# Mutations of a nanobody directed at a DUF1292 domain-containing protein

The target was a DUF1292 domain-containing protein from Erysipelotrichales.

Target sequence: MKKLQSITMDGEEFLVIGIFTVEEKDYIALVKDKNIYLYQYQGHKDGTFEAFDIEDDDEFAAVVQEFEYIESNQLWDE

Starting nanobody, numbered sequentially rather than by an antibody scheme: DVQLQESGGGLVQAGGSLRLSCAASGSTSNFRIRGWWRQAPGKEREFVARITRSGVTELADSVKGRFTISIDSAENTLALQMNRLKPEDTAVYYCFAWSKGQYWGQGTQVTVSS

All structures and binding effects described here were predicted by computation, and none was measured in the laboratory.

## Phe96Tyr

The first candidate added a hydroxyl to Phe96 in the binder's CDR3, whose ring only grazed target Glu68. Computationally, the binder carrying Phe96Tyr bound favorably compared with the starting design, and it became the incumbent, the best design so far and the parent of the next candidate.

Tyr96 lay against Glu68 and hydrogen-bonded to it. Binder Trp98 also gained a hydrogen bond to that glutamate, and binder Gln102 settled against target Ile36. The hydroxyl probably helped by offering the carboxylate a donor that phenylalanine lacks.

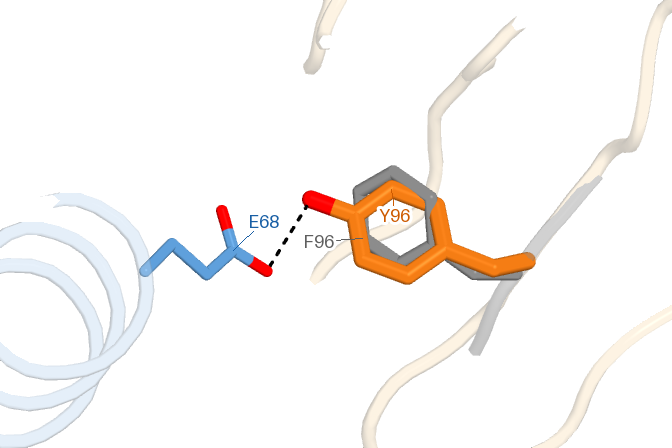
Phe96Tyr beside target Glu68, with the old side chain in gray, the new one in orange and the target in blue. Only one of the repeated predictions is pictured each time, with dashes for its possible hydrogen bonds; a bond that most other predictions lack is treated as absent in the text.

## Trp98Phe

Trp98 in CDR3 rested on a hydrophobic patch formed by target Ile36, Leu38, Phe60, Val64 and Phe67, while hydrogen-bonding to Glu68. It was exchanged for a smaller aromatic residue, phenylalanine. The Trp98Phe mutant was expected to bind the target far less avidly than the incumbent and was discarded.

No reliable binding pose emerged, so its contacts could not be read. Presumably the single ring could not span the patch as the indole had, and it had no NH to offer the glutamate.

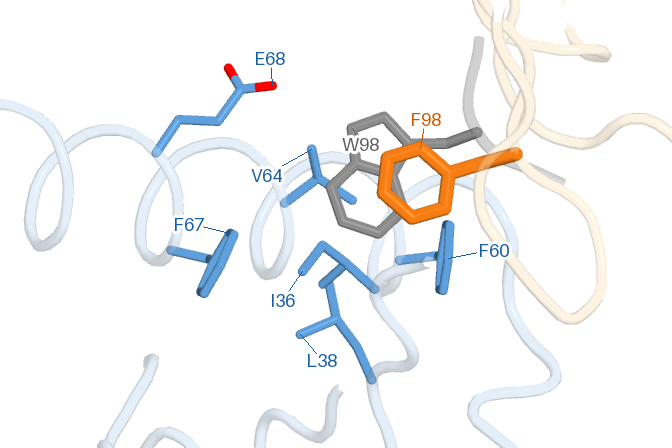
Trp98Phe among target Ile36, Leu38, Phe60, Val64, Phe67 and Glu68.

## Trp98Lys

The same tryptophan, lying between the target's hydrophobic patch and Glu68, was next replaced by a flexible, positively charged lysine. Versus the incumbent, the Trp98Lys variant was predicted to be much the weaker binder, and Trp98 was retained.

Again the complex could not be modelled with confidence. Lysine could in principle pair with the glutamate, but it would probably cover the patch poorly and bring a charge into nonpolar surroundings.

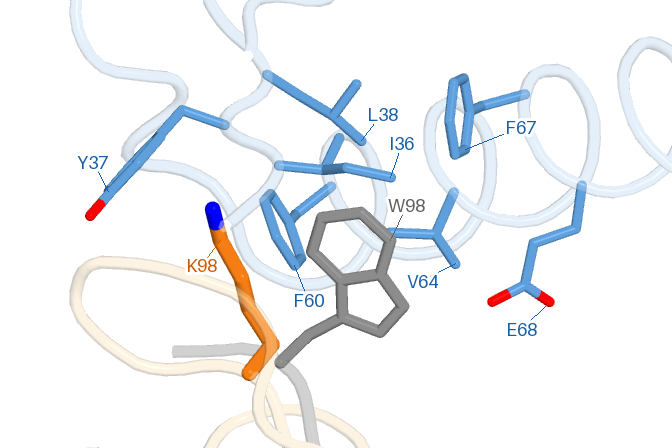
Trp98Lys laid onto the earlier design's pose, with target Ile36, Tyr37, Leu38, Phe60, Val64, Phe67 and Glu68.

## Arg53Tyr

Arg53 in CDR2, which formed a salt bridge with target Asp57, was mutated to tyrosine. In the calculations, the binder carrying Arg53Tyr bound comparably to the incumbent, which stayed in place.

Tyr53 leaned on Asp57 in place of the ion pair. Either the packing compensated or the salt bridge had contributed little, as is common for charges that water can solvate.

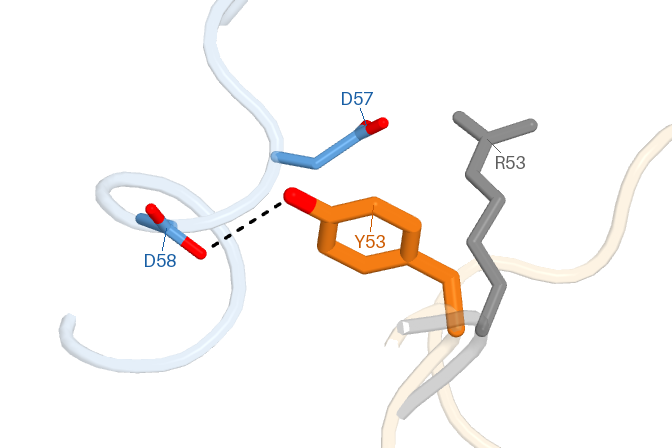
Arg53Tyr near target Asp57 and Asp58.

## Gln102Phe

Gln102 in CDR3 lay against target Ile36, and their backbones were hydrogen-bonded. This candidate substituted phenylalanine. The Gln102Phe mutant was expected to bind less avidly than the incumbent and was not kept.

Its placement on the target was uncertain, leaving no contacts to explain the loss. A rigid, nonpolar ring may have been ill suited to a site near target Glu68.

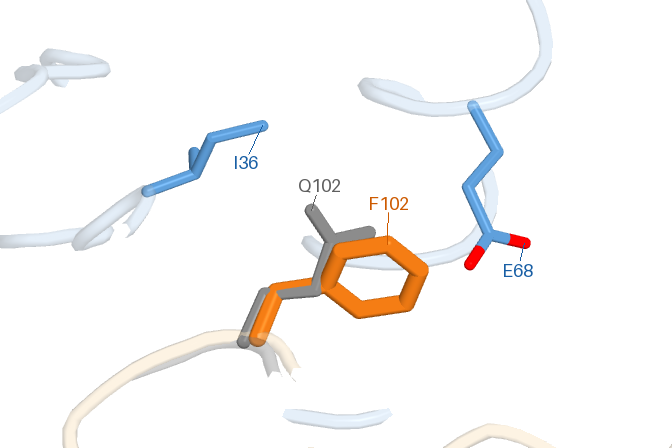
Gln102Phe with target Ile36 and Glu68.

## Gln102Arg

Binder Gln102, with its packing and backbone bond to target Ile36, was then changed to arginine. Against the incumbent, the Gln102Arg variant was predicted to be by far the stronger binder. It became the new incumbent, carrying Tyr96 and Arg102.

Arg102 preserved both interactions with Ile36 and added salt bridges to Glu68 and Glu71 on the target's helix. These glutamates lay about a turn apart, an arrangement suited to a long side chain ending in a broad, positive guanidinium group. The gain most likely came from engaging them without disturbing the backbone pairing.

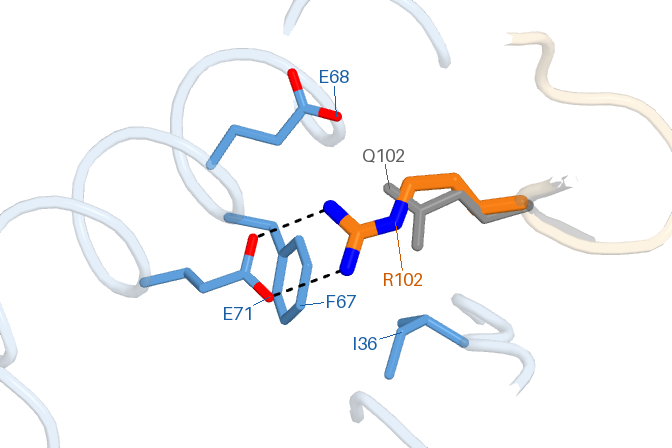
Gln102Arg with target Ile36, Phe67, Glu68 and Glu71.

## Arg102Ser

Binder Arg102, now linking target Ile36 with Glu68 and Glu71, was shortened to serine. Computationally, the binder carrying Arg102Ser bound very unfavorably compared with the incumbent, so arginine stayed.

Ser102 merely brushed target Asn35 and Ile36, without the salt bridges or the backbone hydrogen bond. Binder Tyr96 also lost its hold on Glu68, and binder Tyr103 no longer rested on Asn35. These wider losses suggested that the long side chain had helped to seat the surrounding CDR3.

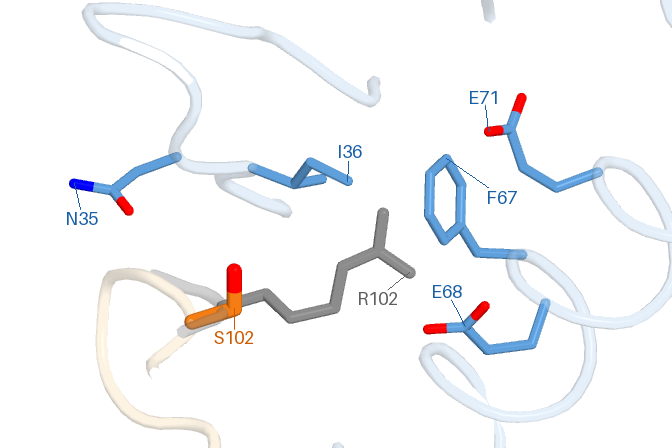
Arg102Ser with target Asn35, Ile36, Phe67, Glu68 and Glu71.

## Val56Asp

Val56 in CDR2 had no persistent contact with the target and was replaced by a negatively charged aspartate. The Val56Asp mutant was expected to bind much as the incumbent did, and it was not adopted.

The new aspartate found no steady partner either, probably because the position lay outside the binding surface.

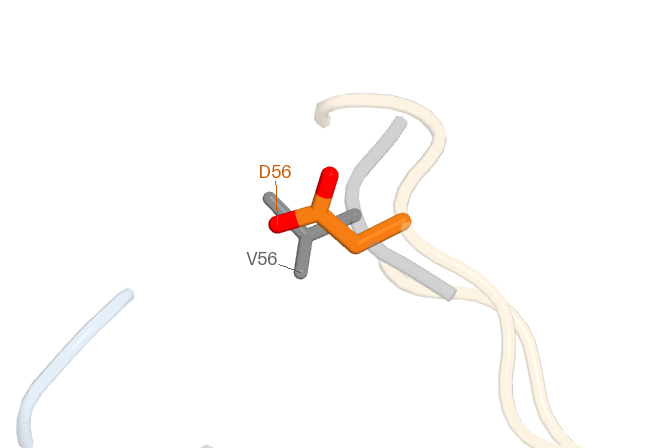
Val56Asp, with no target residue close enough to be drawn.

## Ile33Phe

Ile33 in CDR1 nestled against Phe60, Ala61 and Val64 on the target's helix. Phenylalanine kept the position hydrophobic but enlarged it. Versus the incumbent, the Ile33Phe variant was predicted to be a far weaker binder and was rejected.

Phe33 still met Phe60 and Val64 but no longer Ala61. Farther away, target Glu68 lost its hydrogen bond and packing with binder Tyr96 and its salt bridge with binder Arg102. The ring apparently fitted less well than the branched isoleucine and may have shifted the binder on the helix.

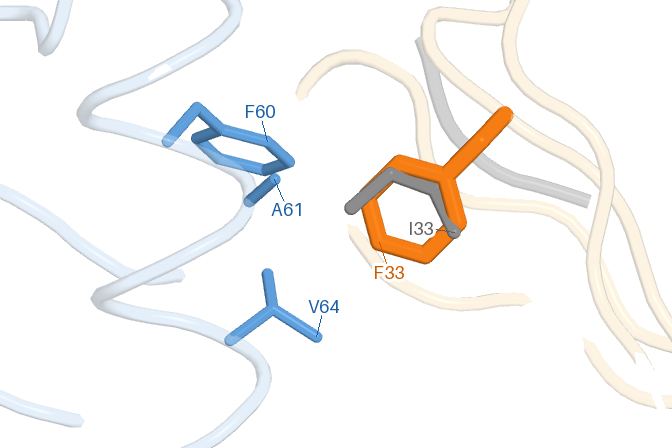
Ile33Phe against target Phe60, Ala61 and Val64.

## Glu58Asp

Glu58 in CDR2 made only glancing contact with target Gln65. Aspartate shortened it by a methylene while conserving the charge. In the calculations, the binder carrying Glu58Asp bound comparably to the incumbent, which was retained.

The aspartate touched Gln65 just as lightly, suggesting that this small change in reach mattered little at the rim of the interface.

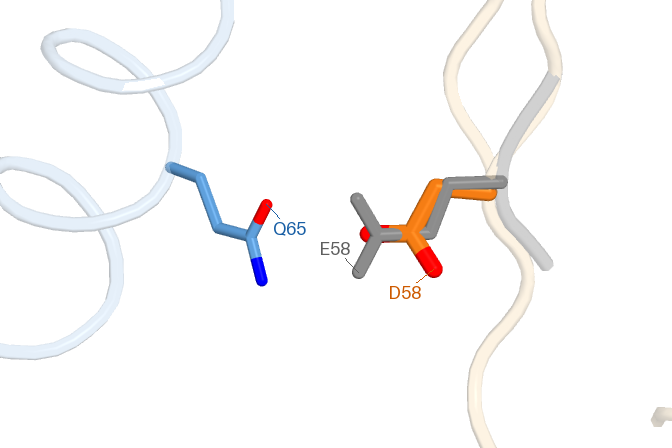
Glu58Asp beside target Gln65.

## Arg32Gln

Arg32 in CDR1 hydrogen-bonded to the backbone of target Ile54 and Glu55, formed a salt bridge with Asp57 and lay against Phe60. It was replaced by glutamine, which is polar but neutral. The Arg32Gln mutant was expected to bind less avidly than the incumbent and was set aside.

Gln32 kept only the packing on Phe60. It lacked the charge to pair with Asp57 and probably the reach to donate hydrogen bonds to the target's loop.

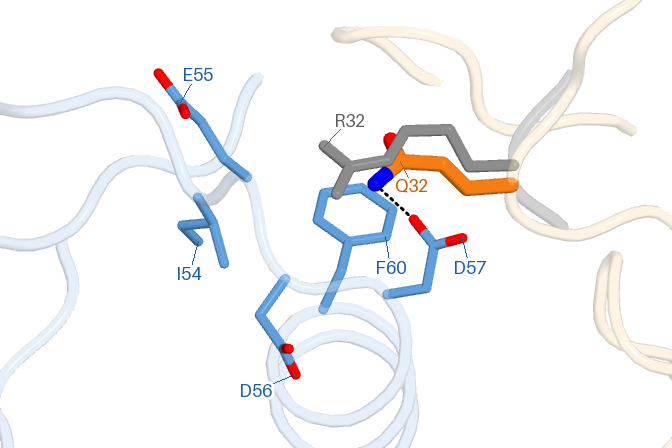
Arg32Gln with target Ile54, Glu55, Asp56, Asp57 and Phe60.

## Gly101Ala

Gly101 in CDR3 skimmed Ile36 and Tyr37 on the target's strand, and alanine gave it a methyl group. Relative to the incumbent, the Gly101Ala variant was predicted to be the stronger binder. Ala101 was carried forward with Tyr96 and Arg102.

Ala101 packed against Tyr37. Binder Trp98 also gained packing on target Glu68, while binder Arg102 lost its packing on Ile36 but kept the backbone bond. The methyl plausibly filled a small gap, and it may also have made the loop less flexible.

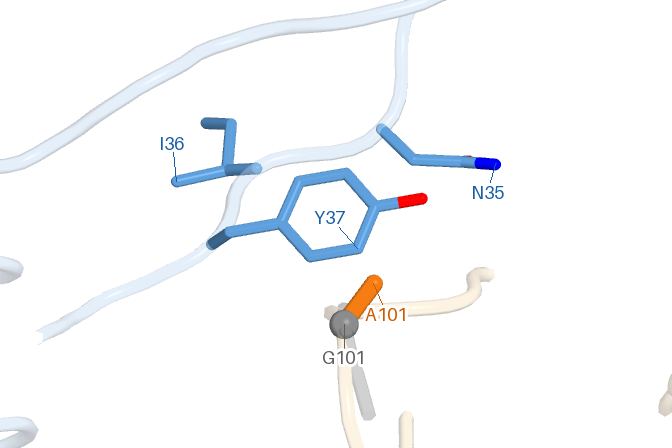
Gly101Ala alongside target Asn35, Ile36 and Tyr37.

## Val56Asp revisited

Binder Val56, still without a steady partner on the target, was again changed to aspartate. Computationally, this candidate bound comparably to the incumbent, and valine was kept.

This time the new carboxylate lay near the like charge of target Asp58. Any repulsion seemed to cost little, perhaps because solvent screened it.

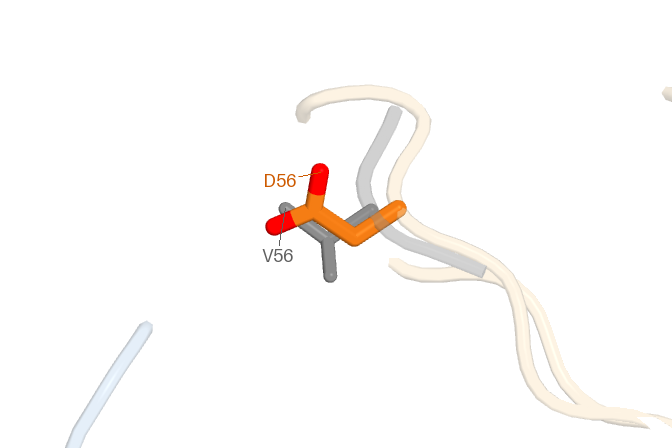
Val56Asp in the later design, with no target residue near enough to be drawn.

## Phe31Ile

Phe31 in CDR1, which made no lasting contact with the target, was mutated to isoleucine. The Phe31Ile mutant was expected to bind about as avidly as the incumbent and did not replace it.

Ile31 likewise had no steady contact, which probably explained the tolerance. Binder Lys100 lost its packing against target Tyr37 with no evident penalty.

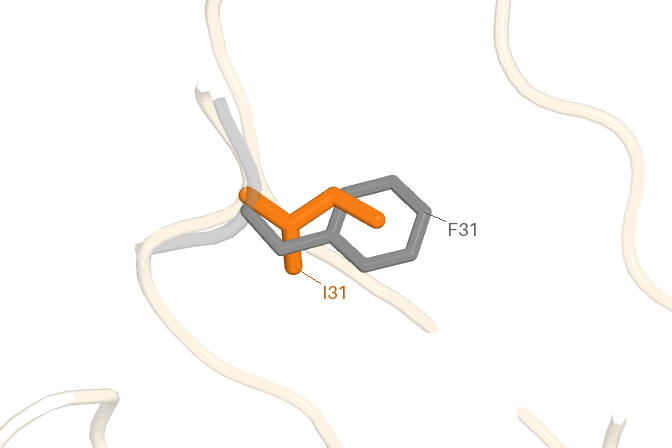
Phe31Ile, with no target residue close enough to appear.

## Arg50Leu

Arg50 in CDR2 formed a salt bridge with target Glu68 in the incumbent. Leucine made the side chain shorter and nonpolar. Versus the incumbent, the Arg50Leu variant was predicted to be much the weaker binder, and it was dropped.

Leu50 scarcely reached target Gln65 and made no contact with Glu68. In contrast to binder Arg53, this arginine appeared to supply an important ion pair, perhaps because Glu68 was enclosed by binder side chains and needed countercharge in place of water.

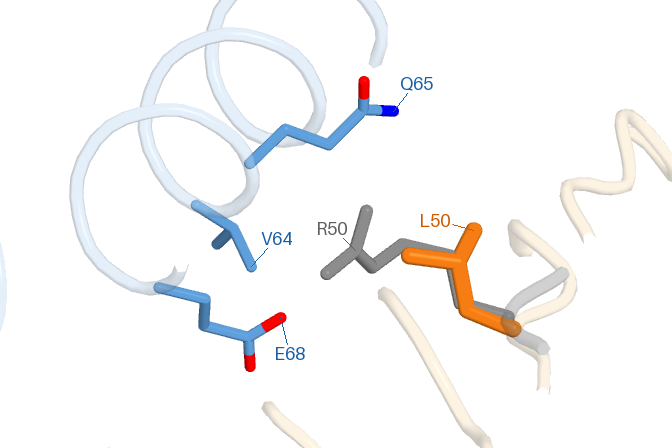
Arg50Leu near target Val64, Gln65 and Glu68.

## Ala101Pro

Binder Ala101, resting on target Tyr37, was replaced by proline. In the calculations, the binder carrying Ala101Pro bound unfavorably compared with the incumbent, so alanine remained.

Pro101 touched target Asn35 as well as Tyr37, and binder Lys100 gained packing on target Tyr39 and a salt bridge with target Asp53. These added contacts did not explain the decline. Proline restricts the backbone and removes its NH, which may have strained the loop.

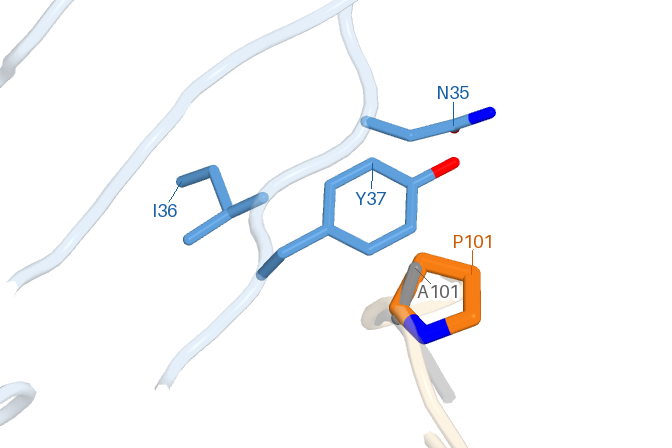
Ala101Pro alongside target Asn35, Ile36 and Tyr37.

## Tyr96Val

Binder Tyr96, which lay against target Glu68 and hydrogen-bonded to it, was exchanged for the small, branched valine. The Tyr96Val mutant was expected to bind less avidly than the incumbent and was not retained.

Val96 had no steady contact with the target, and binder Arg102 lost its salt bridge to Glu68. New packing of binder Ala101 on target Asn35 and of Arg102 on target Ile36 apparently did not compensate. Together with the phenylalanine comparison, this suggested that tyrosine served by carrying a hydroxyl far enough to reach the glutamate.

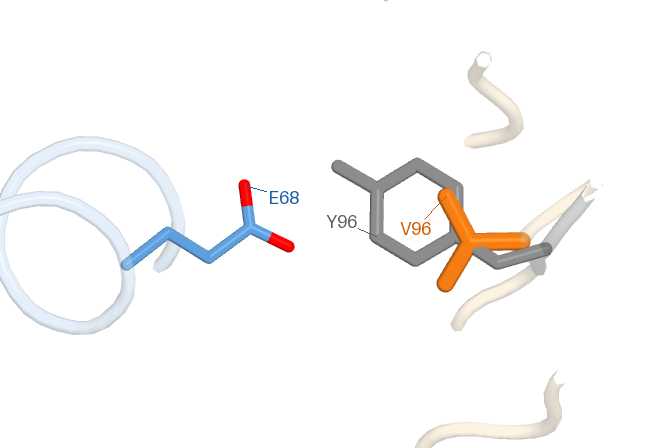
Tyr96Val with target Glu68.

## The final design

The best design overall combined Phe96Tyr, Gly101Ala and Gln102Arg, all in CDR3. It was predicted to bind far better than the starting nanobody, and its interface was modelled with confidence.

Final sequence: DVQLQESGGGLVQAGGSLRLSCAASGSTSNFRIRGWWRQAPGKEREFVARITRSGVTELADSVKGRFTISIDSAENTLALQMNRLKPEDTAVYYCYAWSKARYWGQGTQVTVSS

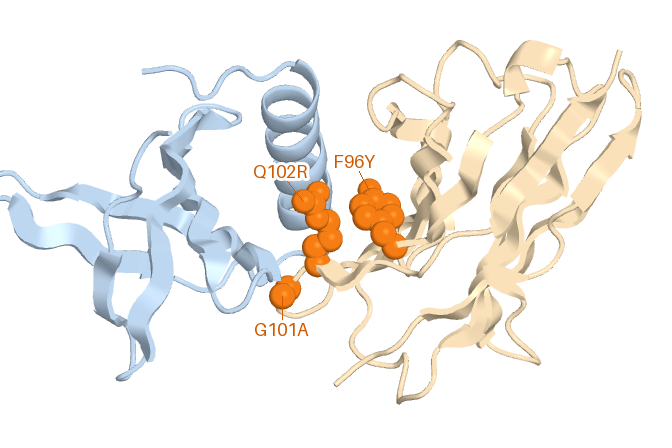
The whole final complex, with the target in pale blue, the binder in pale orange and the side chains that differ from the start as orange spheres.

## What the predictions favored in a binder

The predictions favored a closely fitted hydrophobic center flanked by positive charges and hydrogen-bond donors. At the center, binder position 98 called for tryptophan, whose broad ring covered target Ile36, Leu38, Phe60, Val64 and Phe67 while bonding to Glu68. Binder position 33 suited a compact, branched isoleucine against target Phe60, Ala61 and Val64.

Target Glu68 was the polar focus. It was best served by tyrosine at binder position 96 and arginines at 50 and 102, with Arg102 also reaching target Glu71. Binder position 32 likewise favored arginine, which engaged target Asp57 and the backbone of the preceding loop. Along the target's strand, the preferred arrangement was a small alanine at binder position 101 against Tyr37 and a backbone hydrogen bond from binder position 102 to Ile36.

The changes to avoid, on these predictions, were a smaller ring or a charge at binder position 98, aromatic bulk at 33, a short side chain at 96, proline at 101, and neutral replacements for the arginines at 32, 50 and 102. Binder positions 31, 53, 56 and 58 tolerated the substitutions tried but gained nothing from them.